Student: The target is a bacterial glutaredoxin: MIMITIYTKNNCPYCIRAKDLLNKRKLEYKEINISENPELLEEMLEKSQGMKTMPQIFIDEKHIGGCDDLYKYDEDVGFDMK

The starting nanobody, numbered sequentially along its chain, is: EVQLVESGGGVVQPGGSLRLSCAASGFTLSKRDMYWYRQAAGIERELIASILFNGSLYYVDSVKGRFTISRDNSENTMYLQMNSLRAEDTGLYYCATDRPEPGSEDLVWGQGTLVTVSS

Predicted starting complex, target first:
């Protein structure tokens, strides 16, 4: 089972779009909303090497990137095996 | 040219209902993610509801169960049915969609329609 973490914020269309892809693929994920948990922003920036845009998506601790990167990952690699 | 025009706002008592319309031109509404935002005075615009191109619906908790987003593809129009209105729903309501340019994070906005909920 893969572990997916998505960092989000309020008022974020790309966060909605990214979660829709994960939901359509029936993938479970951990959502960390920085608007509700601002203390976790520093952790996100450290893990994303300073990327401030939302969403930020990680699969098994590997930084995939944002919404566009998640869609490209789905197209190029996919989420088989789970 | 991509354009969005909101209508249907007005003055309503608490507990009342309104239906907002967002008429789209210059693109096919059903092929894009579409959004409703609202803006109370002195506050940044708040994303409250979305209908994605594939039909998926998303609502923020504060409107879930009270607001319903829908679309009529033959009219190229999106709707927001607002029921059980509260004073805190007062604000300027905008529809929005993605810009057509690749890589743009900006949205295309309408002019807004004012909703006032007061006794």
């Amino acid at each position: 089972m893969i572990m997916i973490t998505i960092y989000t914020k309020n008022n974020c269309p790309y966060c909605i779009r990214a979660k829709d892809l994960l939901n359509k693929r029936k993938l479970e994920y951990k959502e960390i909303n920085i608007s509700e948990n601002p203390e976790l922003l520093e952790e996100m920036l450290e893990k994303s090497q300073g990327m401030k845009t939302m969403p930020q998506i990680f699969i098994d601790e590997k930084h995939i990137g944002g919404c566009d990167d998640l869609y490209k990952y789905d197209e190029d690699v996919g989420f088989d095996m789970k | 040219e991509v354009q969005l025009v909101e209508s249907g706002g007005g003055v309503v008592q608490p507990g009342g209902s309104l239906r907002l319309s967002c008429a789209a031109s210059g693109f096919t509404l059903s092929k894009r993610d579409m959004y409703w935002y609202r803006q109370a005075a002195g506050i940044e615009r708040e994303l409250i509801a979305s209908i994605l191109f594939n039909g998926s619906l998303y609502y923020v908790d504060s409107v879930k169960g009270r607001f319903t987003i829908s679309r009529d593809n033959s009219e190229n129009t999106m709707y927001l049915q607002m029921n059980s209105l509260r004073a805190e729903d007062t604000g300027l309501y905008y529809c929005a969609t993605d810009r057509p340019e690749p890589g743009s994070e900006d949205l295309v906005w309408g002019q807004g329609t004012l909703v006032t909920v007061s006794s």

Tutor: All structures and outcomes here come from computation, not from experiment.

Student: The first variant is S56→Y, in the binder's CDR2. The serine hydrogen-bonds to the target's D20 and K24. What happens?

Tutor: Predicted binding is far weaker than for the starting design, and no reliable bound arrangement emerges. Tyrosine keeps a hydroxyl, but probably holds it too far out to serve these two helix residues.

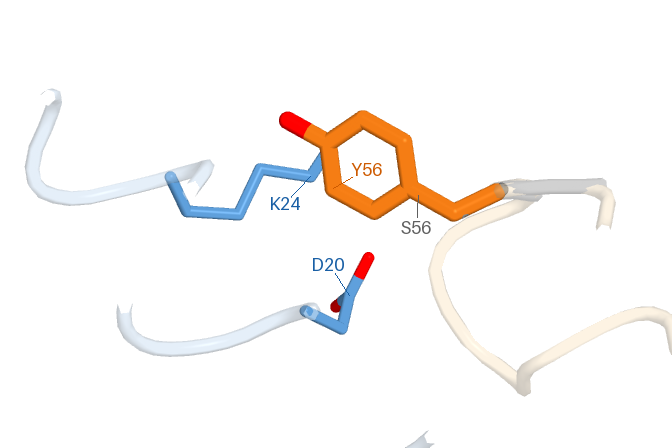
S56→Y overlaid on the earlier pose near target D20 and K24, with the old side chain gray, the new one orange and target residues blue. Dashes in these pictures mark polar contacts in a single prediction; the description keeps to bonds found in a majority of the models.

Student: What about S56→R, offering a positive charge to the same target pair?

Tutor: Computed binding goes down sharply, leaving the nanobody's placement uncertain. Arginine could pair with D20 in principle, but it is long and may be repelled by K24.

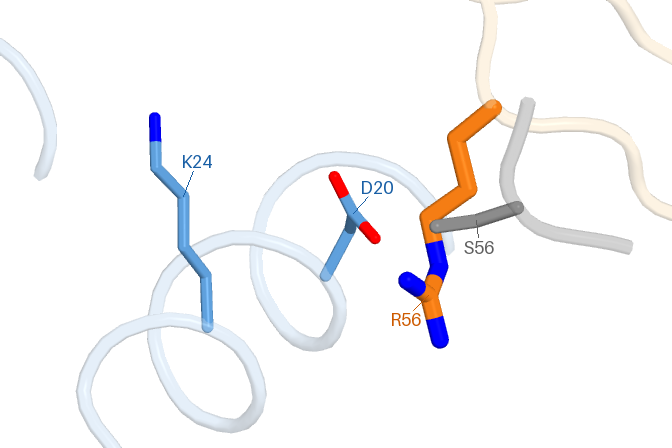
S56→R with target D20 and K24.

Student: Nearby in CDR2, L52 rests against the target's I16 and D20. How does L52→S fare?

Tutor: The modelled interface deteriorates badly, with no dependable pose. Serine likely leaves bare the hydrophobic I16 surface that leucine covers.

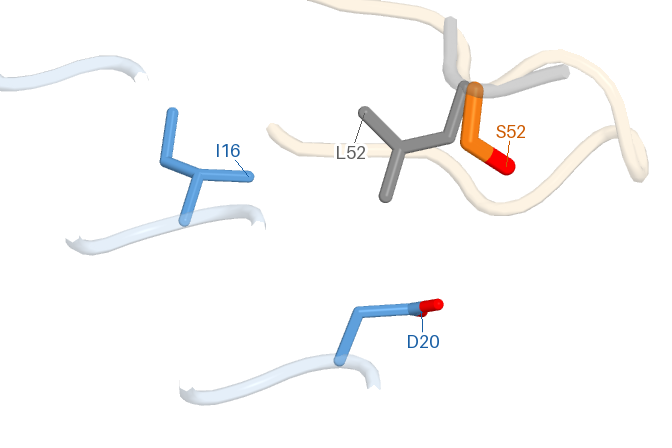
L52→S overlaid on the earlier pose, with target I16 and D20.

Student: Back at the serine that bonds to target D20 and K24, what does S56→T do?

Tutor: It makes predicted binding much weaker, and the complex cannot be placed with confidence. Threonine adds only a methyl group, so together with tyrosine and arginine it suggests that this spot has little room beyond a serine.

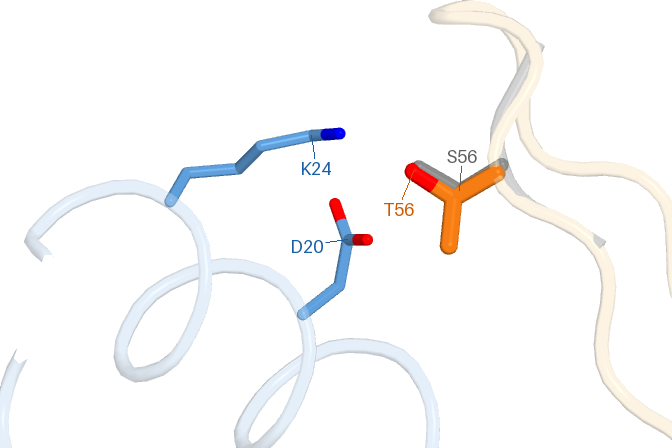
S56→T overlaid on the earlier pose, with target D20 and K24.

Student: In CDR1, D33 forms a salt bridge with the target's R17. And with D33→Q?

Tutor: Computed binding goes far down, without a trustworthy structure. Glutamine can hydrogen-bond but is neutral, so the lost attraction to arginine is the likely cost.

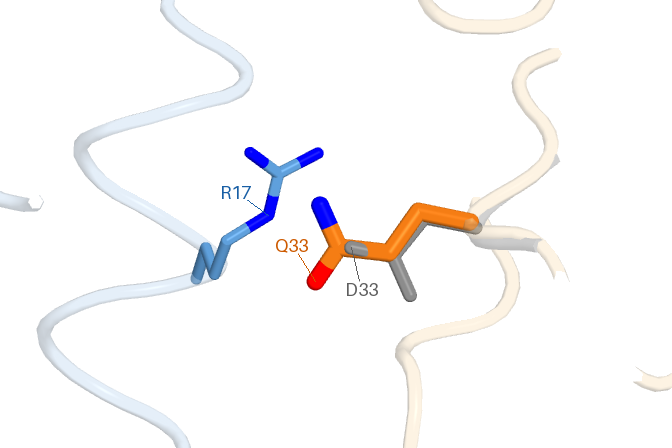
D33→Q overlaid on the earlier pose, with target R17.

Student: Suppose that partner of target R17 becomes aromatic, with D33→W?

Tutor: Predicted binding is much weaker, and no clear pose results. Tryptophan can stack against arginine, but here a bulky neutral ring apparently cannot stand in for a small carboxylate.

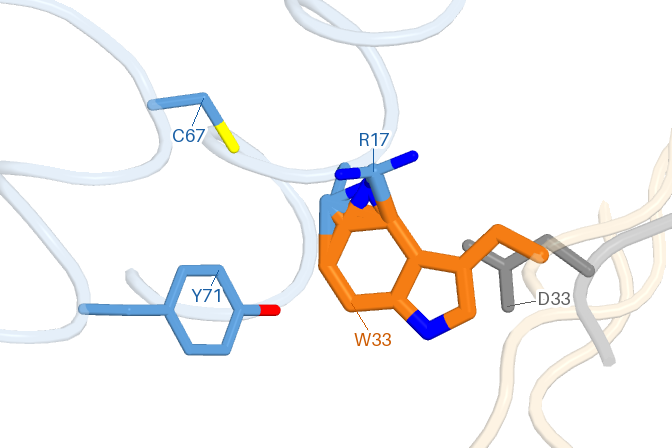
D33→W with target R17, C67 and Y71.

Student: S50 in CDR2 only grazes the target's I16. What comes of S50→N?

Tutor: The modelled interface deteriorates severely, and the docking is unresolved. So faint an original contact doesn't explain this, though a larger side chain may crowd its neighbours. The starting design remains the running best.

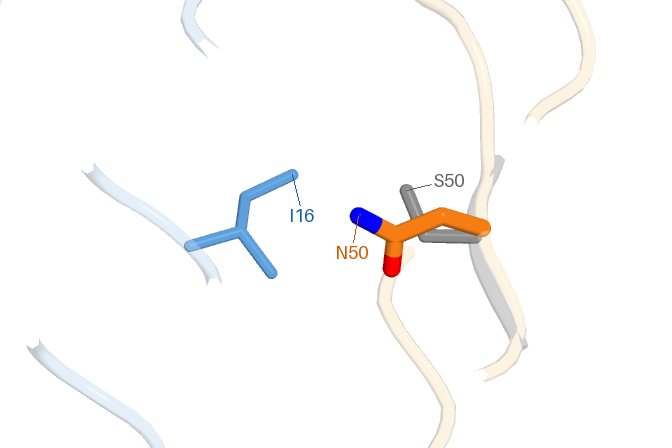
S50→N overlaid on the earlier pose, with target I16.

Student: P100 in CDR3 has no lasting contact with the target. What does P100→G do?

Tutor: Computed binding goes up, and this variant becomes the running best. Glycine makes no consistent contact either, but the binder's E105 now lies against target T53, while the binder's Y35 loses its hydrogen bond to target R17. Removing the rigid proline may let the loop settle differently.

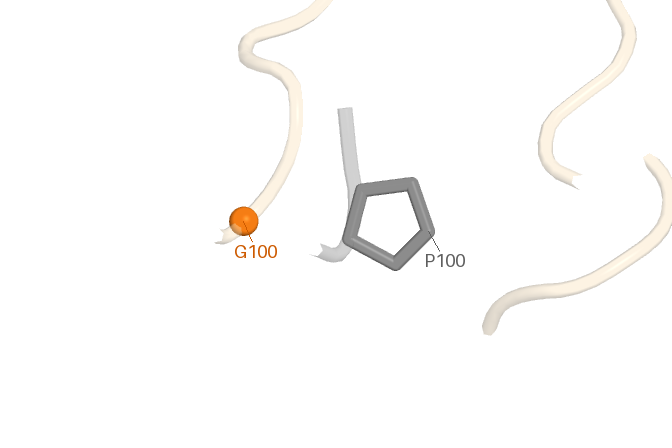
P100→G, with no target residue close enough to draw.

Student: With G100 carried forward, what if E105→S shortens the residue lying against target T53?

Tutor: Predicted binding becomes far weaker, with no convincing placement. Serine probably lacks the reach to meet that target loop, and it also gives up glutamate's charge.

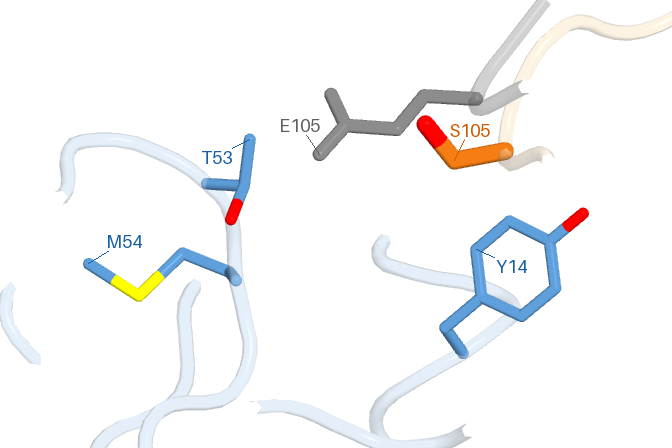
E105→S overlaid on the earlier pose, with target Y14, T53 and M54.

Student: Y58 in CDR2 leans on the target's I16. How does Y58→N compare with the running best?

Tutor: The modelled interface improves, so N58 joins G100 in the running best. Asparagine still touches I16, so the contacts don't explain the gain. Perhaps a smaller polar group sits more comfortably beside this helix.

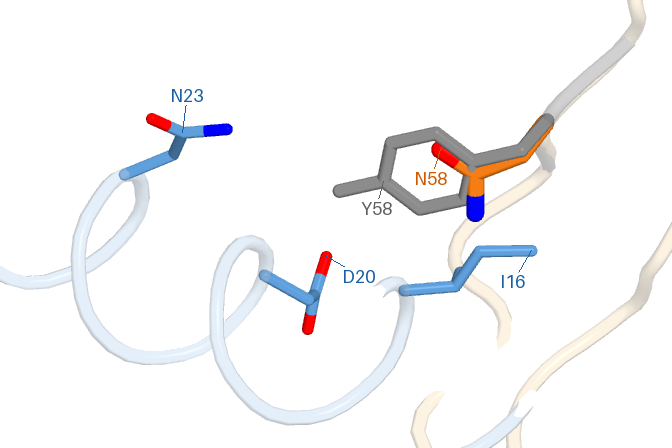
Y58→N with target I16, D20 and N23.

Student: In CDR3, L107 sits against the target's P13. What about L107→D?

Tutor: Computed binding goes down steeply, and the predictions offer no reliable complex. Proline's ring is nonpolar, and pressing a carboxylate against it would likely mean shedding water for little return.

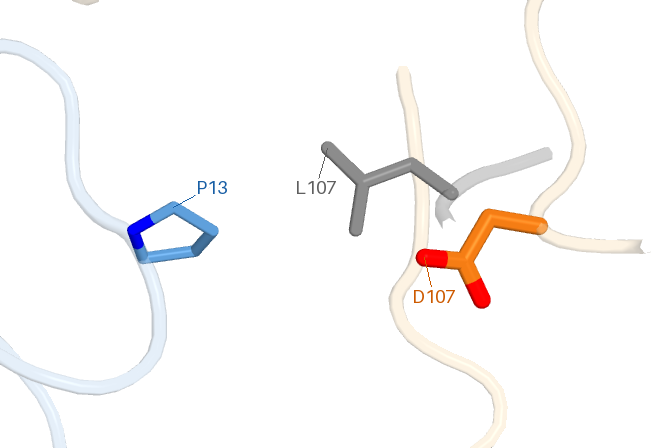
L107→D overlaid on the earlier pose, with target P13.

Student: The binder's S104 hydrogen-bonds through its backbone to the target's Y14. What follows from S104→N?

Tutor: Predicted binding is about the same, and the running best keeps its serine. Asparagine makes the same bond, presumably because the main chain supplies it.

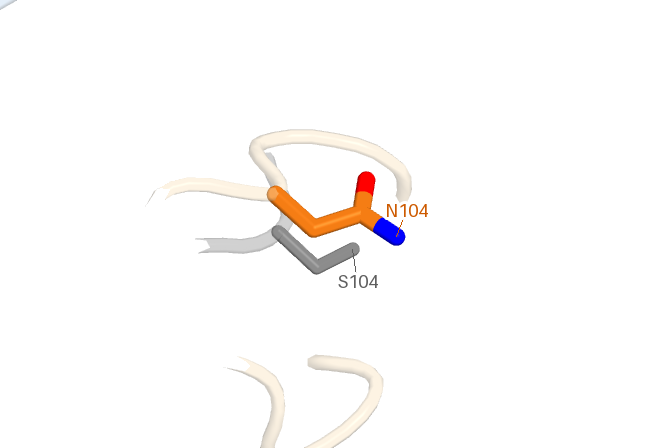
S104→N, with no target residue near enough to show.

Student: What happens with S50→Y, putting a ring where the binder's serine just brushes target I16?

Tutor: The modelled interface deteriorates greatly, and the nanobody shifts. Y50 touches target I16 and D20 and hydrogen-bonds to D20. The binder's Y35, D98 and E105 also gain contacts with target I16, P13 and K9, respectively. However, binder D33 no longer nestles against target R17, and framework residues Y37 and R45 lose their hydrogen bonds to target N11. The ring seems to push the binder off better anchors, which fits the crowding suspected for asparagine.

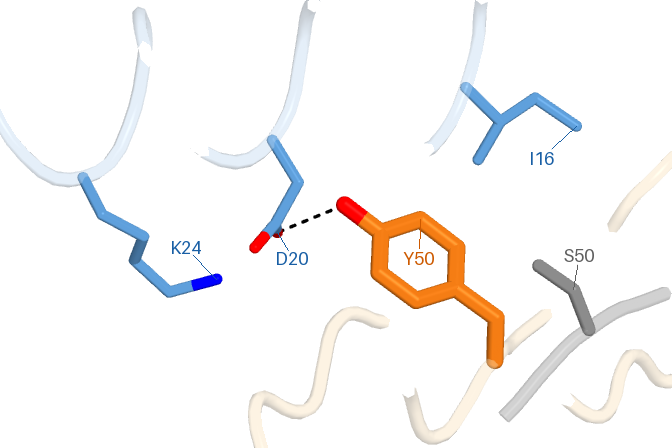
S50→Y with target I16, D20 and K24.

Student: And S104→I, a hydrophobic mutation where the binder's backbone bonds to target Y14?

Tutor: Computed binding holds roughly level, so the running best stands. The backbone bond persists, and binder E105 gains a contact with Y14. With polar and hydrophobic replacements both tolerated, this side chain appears to matter little.

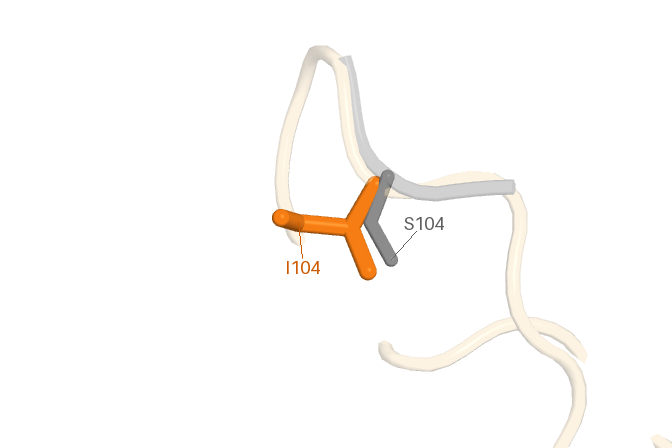
S104→I, with no target residue within drawing range.

Student: D98 in CDR3 has a salt bridge to target R17 in the starting design, but in the running best it only skims Y14 and R17. What does D98→P do?

Tutor: Predicted binding is stronger, making this the running best. P98 fits against target Y14, and binder Y35 gains a hydrogen bond to the backbone of target P13. Proline often pairs well with aromatic rings, so the mutation plausibly trades an underused charge for a nonpolar contact.

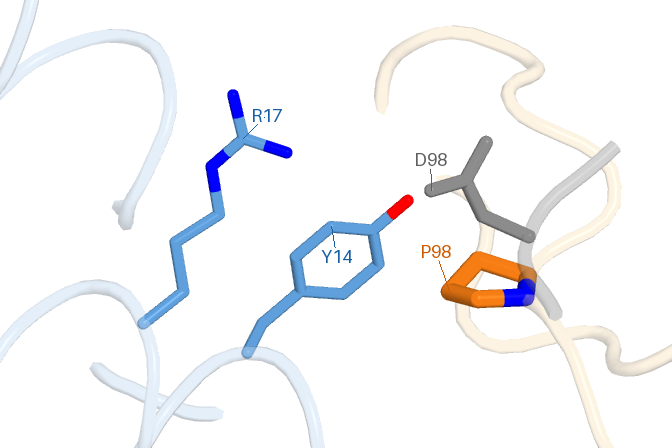
D98→P with target Y14 and R17.

Student: On that background, how does L52→T do, replacing the leucine that covers target I16 and D20?

Tutor: Computed binding goes down a long way, with no credible pose. Like serine, threonine is probably too short and polar to cover this part of the helix.

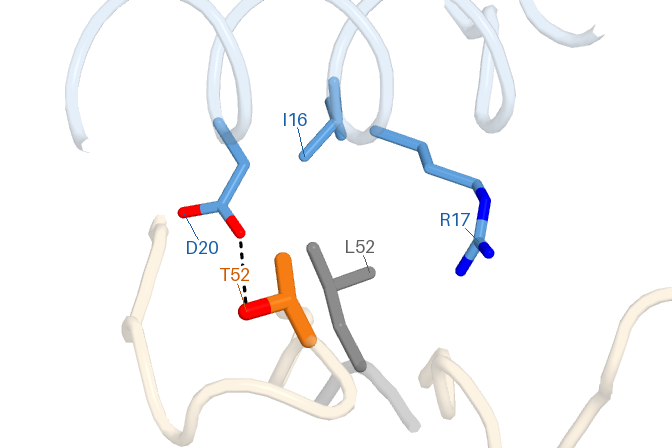
L52→T with target I16, R17 and D20.

Student: Which variant is best overall?

Tutor: The one combining Y58→N, D98→P and P100→G. Its predicted binding is far stronger than the starting design's, though confidence in its modelled interface is moderate. Its sequence is: EVQLVESGGGVVQPGGSLRLSCAASGFTLSKRDMYWYRQAAGIERELIASILFNGSLNYVDSVKGRFTISRDNSENTMYLQMNSLRAEDTGLYYCATPRGEPGSEDLVWGQGTLVTVSS

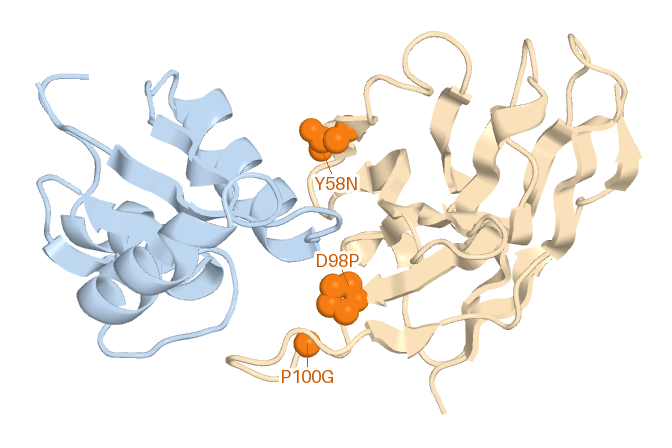
The whole final complex, with the target pale blue, the binder pale orange and side chains that differ from the start as orange spheres.

Student: So what does this target want from a binder?

Tutor: Along the target helix bearing I16, R17, D20 and K24, the predictions favor an acidic binder residue at 33, a hydrophobic leucine at 52 and a small hydrogen-bonding serine at 56, with asparagine over tyrosine at 58.

In CDR3, they favor nonpolar partners for the target's rings, namely L107 for P13 and P98 for Y14, plus a flexible glycine at 100. Position 105 seems to need a long acidic side chain: in the final model, E105 forms a salt bridge with target K9, touches T53 and hydrogen-bonds to the backbone of M54. Position 104 is tolerant. The binder's Y37, R45 and L47 hold target N11, though no variant tests them.

The predictions argue against enlarging the binder's serines at 50 and 56, neutralizing D33, trimming E105 to serine, or putting short polar residues in place of L52 and L107.